# Reading an antibody interface with Salinarchaeum thioredoxin

The antibody Fv studied here covers a patch of Salinarchaeum thioredoxin made largely of loops. The patch takes in the tryptophan beside the active-site cysteines, the start of the following helix, and a stretch of strand.

Target sequence: MSVTLKDFYADWCGPCKTQDPILDELSEDWGDRFAVEKVNVDEEQEIANEYQVRSLPTLIVENEDGVVERFVGVTQREDLEDALEQAGA

Starting Fv: VH: QVQLQQSGAELVRPGTSVKVSCKASGYDFTDYILQWIKQRPGQGLEWIGVIIPIDGRTDYNANFKGKATLTADKSSSIVYMQLSSLTSDDSAVYFCARALFGYGDDEDYWGQGTTLTVSS VL: DVVMTQTPLSLPVSLGDQASISCSSSQSFLDDVEEALLHWYLQKPGQSPKLLIYKVSERASGVPDRFSGSGSGTYFTLKISRVEAEDLGVYFCSQSDIYSETFGGGTKLEIK

Co-folded model of the target and the binder:
Amino acid sequence: MSVTLKDFYADWCGPCKTQDPILDELSEDWGDRFAVEKVNVDEEQEIANEYQVRSLPTLIVENEDGVVERFVGVTQREDLEDALEQAGA
Amino acid sequence: QVQLQQSGAELVRPGTSVKVSCKASGYDFTDYILQWIKQRPGQGLEWIGVIIPIDGRTDYNANFKGKATLTADKSSSIVYMQLSSLTSDDSAVYFCARALFGYGDDEDYWGQGTTLTVSS
Amino acid sequence: DVVMTQTPLSLPVSLGDQASISCSSSQSFLDDVEEALLHWYLQKPGQSPKLLIYKVSERASGVPDRFSGSGSGTYFTLKISRVEAEDLGVYFCSQSDIYSETFGGGTKLEIK
Repeated sequence: MSVTLKDFYADWCGPCKTQDPILDELSEDWGDRFAVEKVNVDEEQEIANEYQVRSLPTLIVENEDGVVERFVGVTQREDLEDALEQAGA
Repeated sequence: QVQLQQSGAELVRPGTSVKVSCKASGYDFTDYILQWIKQRPGQGLEWIGVIIPIDGRTDYNANFKGKATLTADKSSSIVYMQLSSLTSDDSAVYFCARALFGYGDDEDYWGQGTTLTVSS
Repeated sequence: DVVMTQTPLSLPVSLGDQASISCSSSQSFLDDVEEALLHWYLQKPGQSPKLLIYKVSERASGVPDRFSGSGSGTYFTLKISRVEAEDLGVYFCSQSDIYSETFGGGTKLEIK
């Protein structure tokens, strides 16, 4: 099962910078079990609209079957790990 | 520690322009966007527009296009709002505020308000 | 354009009463986007608005648990279980987006 975590952000989003080290540590520990896809909403407006992103940061865990879970705001590692396991990672 | 300090009250004549300021401190000025909100006496809150200080982009409520102009000075951490062609309808308290981005920032920050009186 | 409608416009209470304020949105928050960005503010006399509830039901920092928010779709409610003197003022609901925020018309909570 291919698992992706989409991280919707912008350069002007302070809370997004708080989220970054959490994602970096998670990626380092989990390795190839999932991929992080960073989506700059100012550069990728169509993708942000497709996922109906209305606040930042927004984190979306998805697999080949679709969206597994959506988080709005800074999200702690434990919640992300639970969603990644649910997605098959 | 986060503060938005607005400039003082203004008493002005119709047909003139005014420029009010909002000085930010206690955080990285370019990490957040700022919005301006109008409140007439005894009335609700009206969103005017937003400015993104990192690059100066703005977006406005259609009702304020041509009325309000937002600018930012990154070196001083100040946002300005200029209101043009003033009428009595522009008499209000004007707030600057950091825009709300959901949880993670479960506190909001507003300036103290700037009272504008346009004398008839 | 989103229009936020609050009811009632004025809510007279006695201290210790339960209070309920409603907010309706002209646009539905879709089922496949579970996170409604609906917020509540309190503006006390002579002060700036202050965040009370965000994302429908989350209390902002320092807000007492006598305040609760609920709702979905186009209809949302703020409840105060026991009104205290410090709760008096004007309550606003709002809906936010990445760059913008739309406010309701306000509900004044005042002593009978």

All structures and effects described here are model predictions, untested by experiment. Numbering is sequential along each chain, not an antibody scheme. Binder positions are marked heavy-chain or light-chain, and unmarked numbered residues belong to the target.

At the start, both chains surround Trp12. The heavy chain also reaches Gly14, Pro15 and Lys17, while the light chain covers Gln52 through Ser55 and Val72. Each variant is built on and compared with the incumbent, the best design so far.

## Heavy-chain I54P + light-chain Y99D

Heavy-chain Ile54 rests against Asp11, while light-chain Tyr99 touches Trp12 and hydrogen-bonds to Asp42. What happens when they become proline and aspartate?

Result: Predicted binding is weaker, and the starting design stays. The proline touches Trp12, but the aspartate finds no lasting partner. Replacing a ring beside Trp12 with a negative charge near Asp42 is a plausible cause, though the proline may contribute.

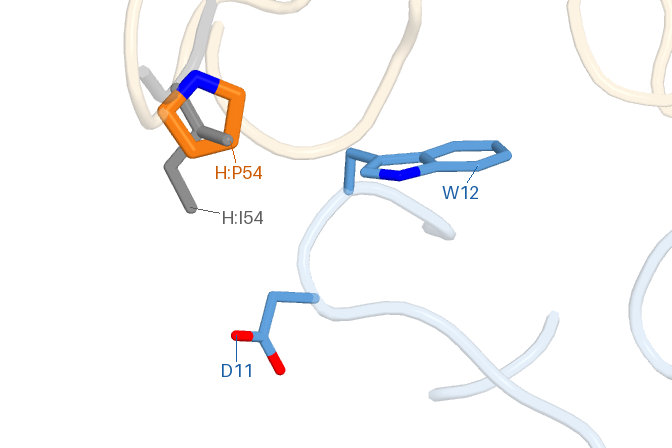
Heavy-chain I54P, with the old side chain in gray, the new one in orange, and target Asp11 and Trp12 in blue. Throughout, dashed lines are the polar contacts of just the one model drawn; the text counts only contacts that most of the models share.

## Light-chain F29R + Y99H

Light-chain Phe29 only grazes Arg54, and light-chain Tyr99 engages Trp12 and Asp42. How do arginine and histidine compare?

Result: Predicted binding is essentially unchanged, so neither is kept. Histidine retains the Trp12 contact without the Asp42 hydrogen bond, and the arginine lies near the similarly charged Arg54. Ring packing may matter more than the hydrogen bond at light-chain position 99.

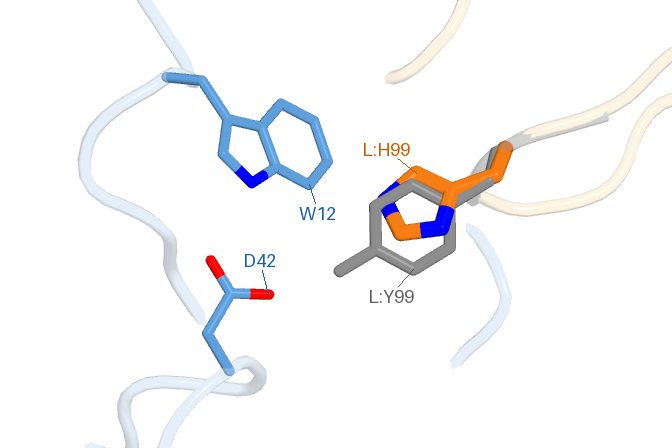
Light-chain Y99H with target Trp12 and Asp42.

## Heavy-chain Y103F + E107Y

Heavy-chain Tyr103 brushes Gly73 and Val74, and heavy-chain Glu107 has no regular target contact. What follows from removing the first one's hydroxyl and making the second aromatic?

Result: The pair is computed to be about neutral, and the incumbent remains. Phenylalanine settles against Gly73 and the new tyrosine against Pro15, yet these added contacts bring no evident benefit.

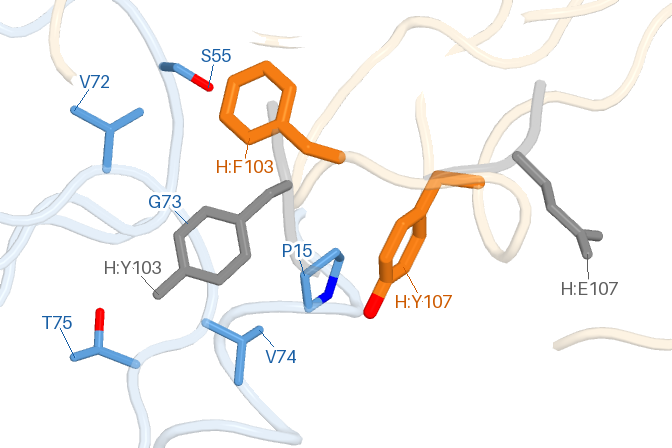
Heavy-chain Y103F + E107Y with target residues including Pro15, Gly73 and Val74.

## Heavy-chain Y32W + light-chain D32Y

Heavy-chain Tyr32 covers Gly14 and Pro15 and shares a backbone hydrogen bond with Trp12. Light-chain Asp32 scarcely reaches Gln52. Do larger side chains make a difference?

Result: Predicted binding is about the same, and the variant is set aside. Tryptophan keeps the backbone bond and Pro15 contact but leaves Gly14, while the light-chain tyrosine makes no sustained contact. Another large ring seems able to cover Pro15.

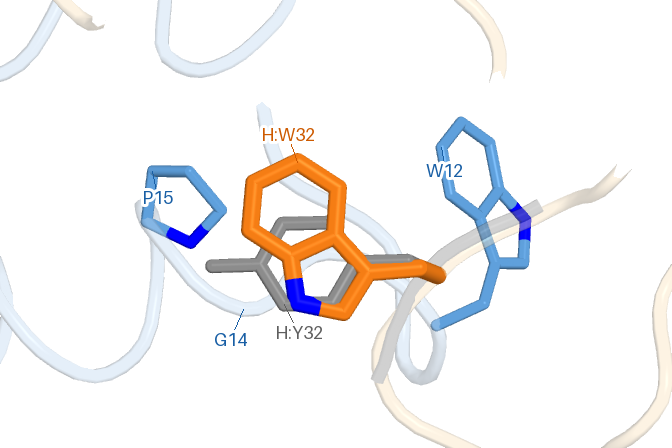
Heavy-chain Y32W with target Trp12, Gly14 and Pro15.

## Heavy-chain I33T + light-chain E35I

Heavy-chain Ile33 lies against Trp12, and light-chain Glu35 against Val72. What if the first becomes more polar and the second nonpolar?

Result: Predicted binding is improved, and this variant becomes the incumbent. Both new residues keep the same partners. Isoleucine probably suits the nonpolar Val72 better than glutamate, whose charge is costly to shield from water, but the effects of the substitutions cannot be separated.

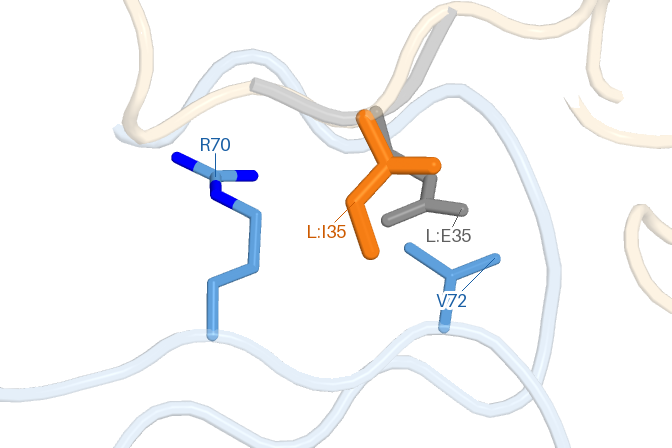
Light-chain E35I with target Arg70 and Val72.

## Heavy-chain I52V + R57Y

Heavy-chain Ile52 touches Trp12, and heavy-chain Arg57 forms a salt bridge with Asp42. How do a shorter valine and a neutral tyrosine fare?

Result: Predicted binding is much weaker, and the incumbent stands. The variant cannot be placed reliably on the target, so its contacts are unknown. Tyrosine cannot form the salt bridge and valine offers less packing surface, either of which could matter.

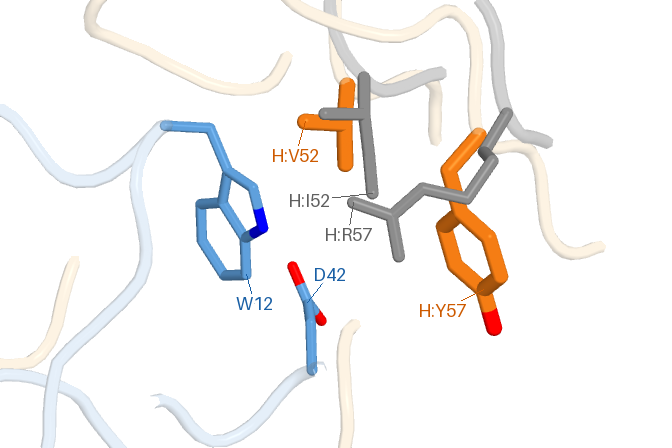
Heavy-chain I52V + R57Y laid onto the incumbent's pose, with target Trp12 and Asp42.

## Heavy-chain Y32H + R57K

Heavy-chain Tyr32 lies over Gly14 and Pro15, and heavy-chain Arg57 pairs with Asp42. Histidine is still a ring and lysine still positive, so what is the effect?

Result: The change is computed to be unfavorable and is dropped. Histidine holds only the backbone bond to Trp12, lysine loses Asp42, and heavy-chain Gly102 loses a backbone hydrogen bond to Ser55. Arginine's reach and forked tip may matter as well as its charge.

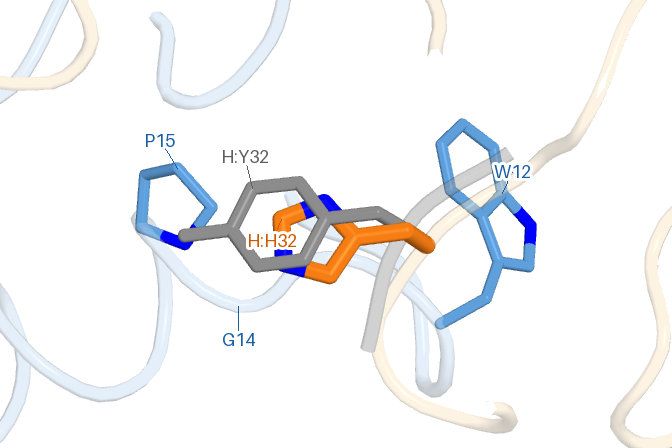
Heavy-chain Y32H with target Trp12, Gly14 and Pro15.

## Heavy-chain D31L + Y103Q

Heavy-chain Asp31 touches Gly14 and Lys17, with a backbone hydrogen bond to the former and a salt bridge to the latter. In the incumbent, heavy-chain Tyr103 rests on Pro15. What do leucine and glutamine do here?

Result: Predicted binding is stronger, and both are carried forward. Leucine gives up the salt bridge but keeps the other contacts, and glutamine touches Pro15 and Val74. Heavy-chain Phe101 now meets Leu56, heavy-chain Gly102 bonds to the Leu56 backbone, and light-chain Glu34 reaches Gln52. Better seating of the heavy chain's third binding loop may outweigh the lost charge pair, though neither substitution can be credited alone.

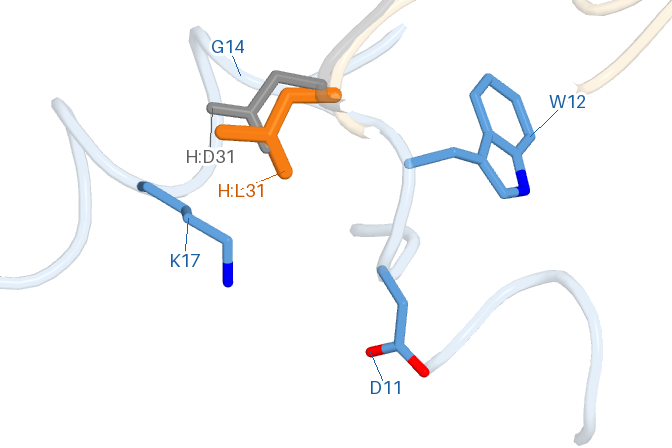
Heavy-chain D31L with target Asp11, Trp12, Gly14 and Lys17.

## Heavy-chain F101Y + light-chain I35D

Heavy-chain Phe101 sits among Trp12, Cys13, Pro15 and Leu56, while light-chain Ile35 lies on Phe71 and Val72. How does added polarity affect these sites?

Result: Predicted binding is reduced, so the incumbent stays. Tyrosine hydrogen-bonds to the Trp12 backbone but leaves Cys13 and Leu56, and aspartate disengages from the target. Both sites appear to prefer nonpolar partners.

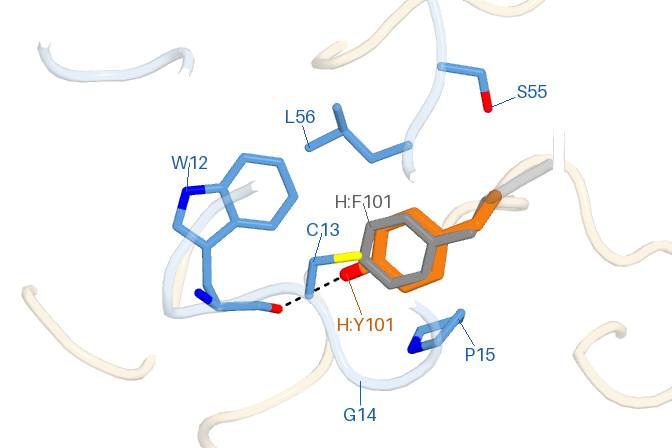
Heavy-chain F101Y with target residues including Trp12, Cys13, Pro15 and Leu56.

## Heavy-chain L31H + G102L

Heavy-chain Leu31 touches Gly14 and Lys17, and the backbone of heavy-chain Gly102 bonds to Ser55 and Leu56. What comes of placing histidine and leucine there?

Result: The pair is computed to be strongly unfavorable and is discarded. Histidine preserves its predecessor's contacts, but the new leucine loses both hydrogen bonds and merely skims Gly73 and Val74. Heavy-chain Phe101 also leaves Leu56. Glycine, lacking a side chain, probably lets this loop approach closely.

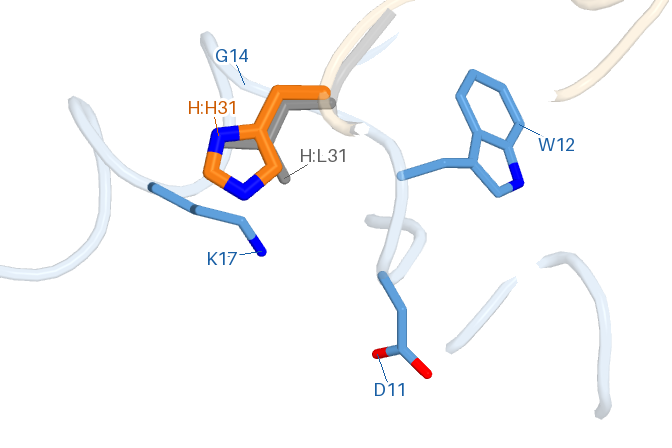
Heavy-chain L31H with target Asp11, Trp12, Gly14 and Lys17.

## Heavy-chain Y32I + T33N

Heavy-chain Tyr32 bonds to the Trp12 backbone and covers Gly14 and Pro15, while heavy-chain Thr33 touches Trp12. How does an isoleucine and asparagine pair compare?

Result: Predicted binding is greatly reduced, and neither is kept. Asparagine still meets Trp12, but isoleucine loses the backbone bond and the helix contacts. Heavy-chain Phe101 and Gly102 both release Leu56, suggesting that a disturbance in one loop spreads to its neighbor.

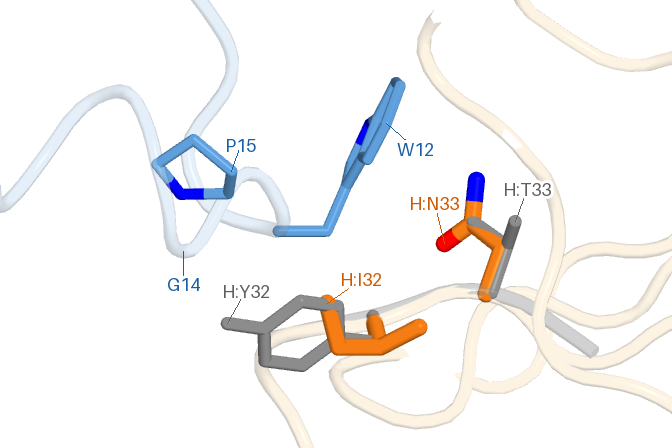
Heavy-chain Y32I + T33N with target Trp12, Gly14 and Pro15.

## Heavy-chain Y32N + light-chain Y99W

Heavy-chain Tyr32 rests on Gly14 and Pro15, and light-chain Tyr99 links Trp12 and Asp42. What if one shrinks while the other grows?

Result: The incumbent remains, because predicted binding is far weaker. Asparagine retains only the backbone bond to Trp12, and the new tryptophan has no stable contact. Light-chain Phe29 gains a hold on Arg54, apparently too little to offset the ring packing lost at both sites.

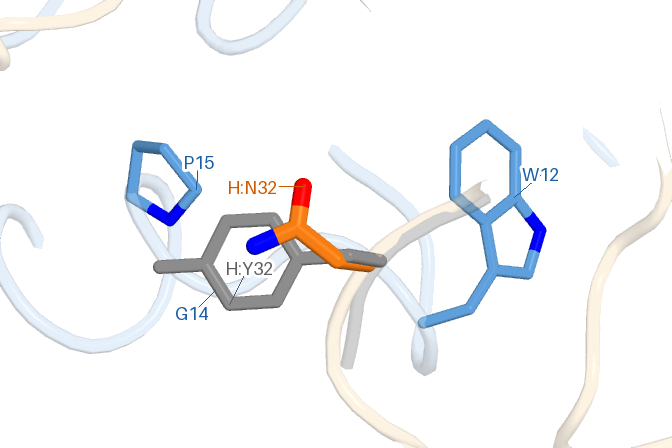
Heavy-chain Y32N with target Trp12, Gly14 and Pro15.

## Heavy-chain E107Y + light-chain V33Y

Heavy-chain Glu107 now just reaches Pro15, and light-chain Val33 makes a backbone hydrogen bond to Arg70. What does a tyrosine at each position bring?

Result: Predicted binding is sharply reduced, and the variant is dropped. The light-chain tyrosine keeps the bond and adds Val67, while the heavy-chain one finds no partner. Heavy-chain contacts with Asp11, Lys17 and Leu56 are lost elsewhere. Since heavy-chain E107Y was tolerated in an earlier pair, the light-chain bulk may be shifting the Fv, although the background has also changed.

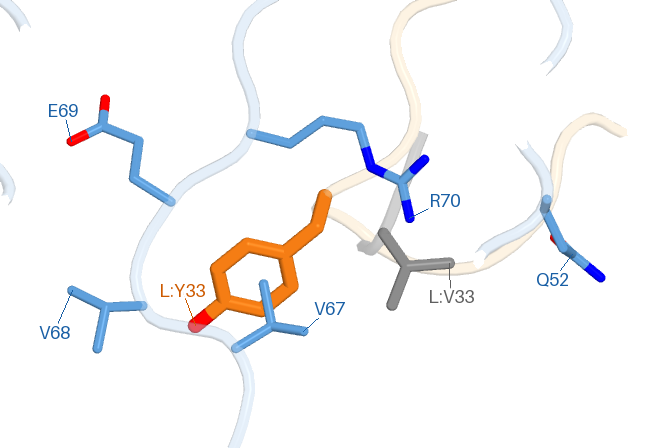
Light-chain V33Y with target residues including Gln52, Val67 and Arg70.

## Heavy-chain L31K + I52R

Heavy-chain Leu31 lies along Gly14 and Lys17, and heavy-chain Ile52 flanks Trp12. How does the interface respond to positive charges here?

Result: This variant is computed to be highly unfavorable and is not adopted. Lysine keeps the Gly14 backbone bond but sits near Lys17, where repulsion is likely. The new arginine touches Trp12 and pairs with Asp42, yet heavy-chain Arg57 loses that pairing, and heavy-chain Ile54 and Phe101 leave Trp12. The new salt bridge seems only to displace the old one.

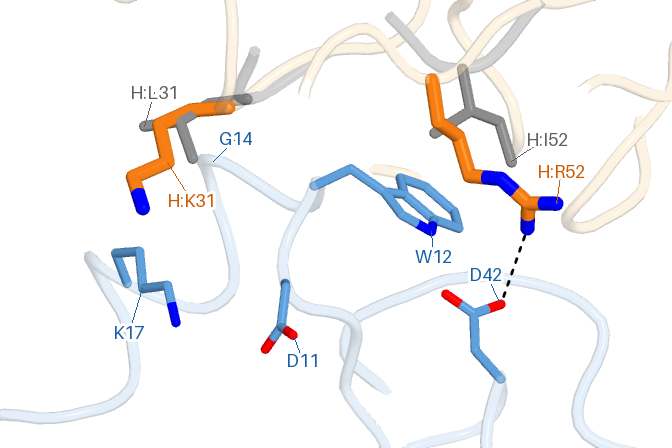
Heavy-chain L31K + I52R with target residues including Trp12, Lys17 and Asp42.

## Heavy-chain R57K + F101Y

Heavy-chain Arg57 pairs with Asp42, and heavy-chain Phe101 contacts Trp12, Cys13, Pro15 and Leu56. What happens when each becomes a close chemical relative?

Result: Predicted binding is much weaker, leaving the incumbent in place. Lysine again misses Asp42. Tyrosine gains backbone bonds to Ser55 and Leu56 but no longer packs against Cys13 or Leu56, and heavy-chain Gly102 loses its own Leu56 bond. Exact shape probably matters at these sites, though neither substitution is tested alone.

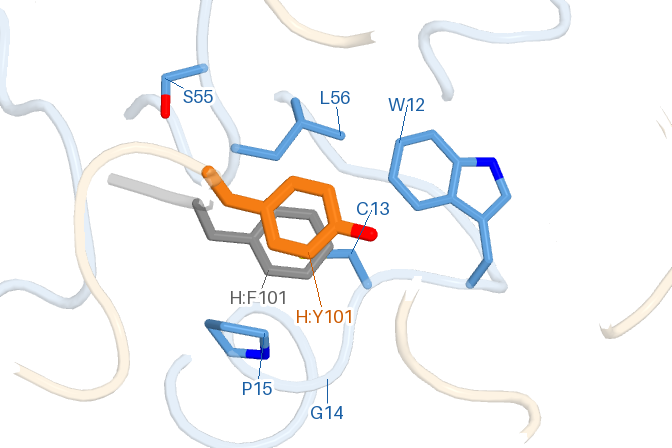
Heavy-chain F101Y with target residues including Trp12, Pro15, Ser55 and Leu56.

## Heavy-chain Y32F + G102Y

Heavy-chain Tyr32 covers Gly14 and Pro15, and heavy-chain Gly102 bonds to Ser55 and Leu56. What if the first loses its hydroxyl and the second gains a ring?

Result: Predicted binding is reduced, and neither is retained. Phenylalanine keeps Pro15 and the Trp12 backbone bond, as the tolerated tryptophan did. The new tyrosine touches Ser55 and bonds to the Val74 backbone in place of glycine's hydrogen bonds, making it the likelier cause.

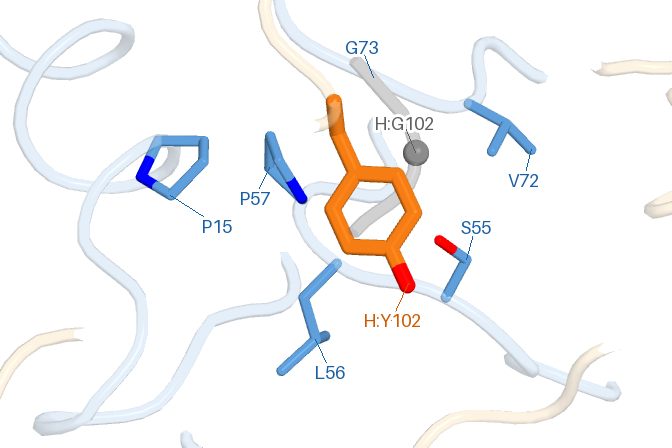
Heavy-chain G102Y with target residues including Ser55, Leu56, Val72 and Gly73.

## The final design

The best design carries heavy-chain D31L + I33T + Y103Q and light-chain E35I. Its predicted binding is much stronger than that of the starting Fv, and its interface is modelled with confidence.

Final Fv: VH: QVQLQQSGAELVRPGTSVKVSCKASGYDFTLYTLQWIKQRPGQGLEWIGVIIPIDGRTDYNANFKGKATLTADKSSSIVYMQLSSLTSDDSAVYFCARALFGQGDDEDYWGQGTTLTVSS VL: DVVMTQTPLSLPVSLGDQASISCSSSQSFLDDVEIALLHWYLQKPGQSPKLLIYKVSERASGVPDRFSGSGSGTYFTLKISRVEAEDLGVYFCSQSDIYSETFGGGTKLEIK

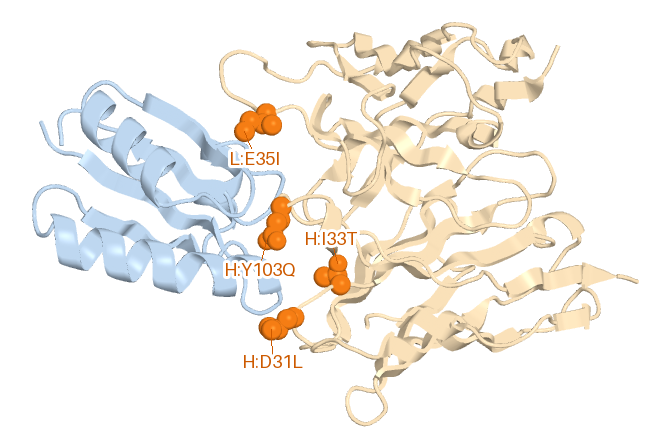
The whole final complex, with the target in pale blue, the binder in pale orange, and side chains that differ from the start as orange spheres.

## What this target wants from a binder

Because the substitutions come in pairs, preferences at single positions are inferences. The predictions favor enclosing Trp12 with heavy-chain Thr33, Ile52, Ile54 and Phe101 and light-chain Ile98 and Tyr99, with histidine apparently tolerated at the last position. They also favor a large aromatic residue at heavy-chain position 32 over Pro15, and arginine at heavy-chain position 57 facing Asp42.

Near Ser55 and Leu56, the favored arrangement is heavy-chain Phe101 for nonpolar packing, Gly102 of the same chain for backbone hydrogen bonds, and the following glutamine reaching toward Pro15 and Val74. Aliphatic side chains appear to suit light-chain position 35, against Phe71 and Val72, and heavy-chain position 31, against Gly14 and Lys17.

The predictions argue against bulk at heavy-chain position 102 or light-chain position 33, small side chains at heavy-chain position 32, aspartate at light-chain positions 35 or 99, and positive charges at heavy-chain positions 31 and 52. Even the conservative heavy-chain R57K and F101Y appear only in variants with weaker predicted binding. A new hydrogen bond or salt bridge seems to be worth little here when it unsettles the surrounding packing.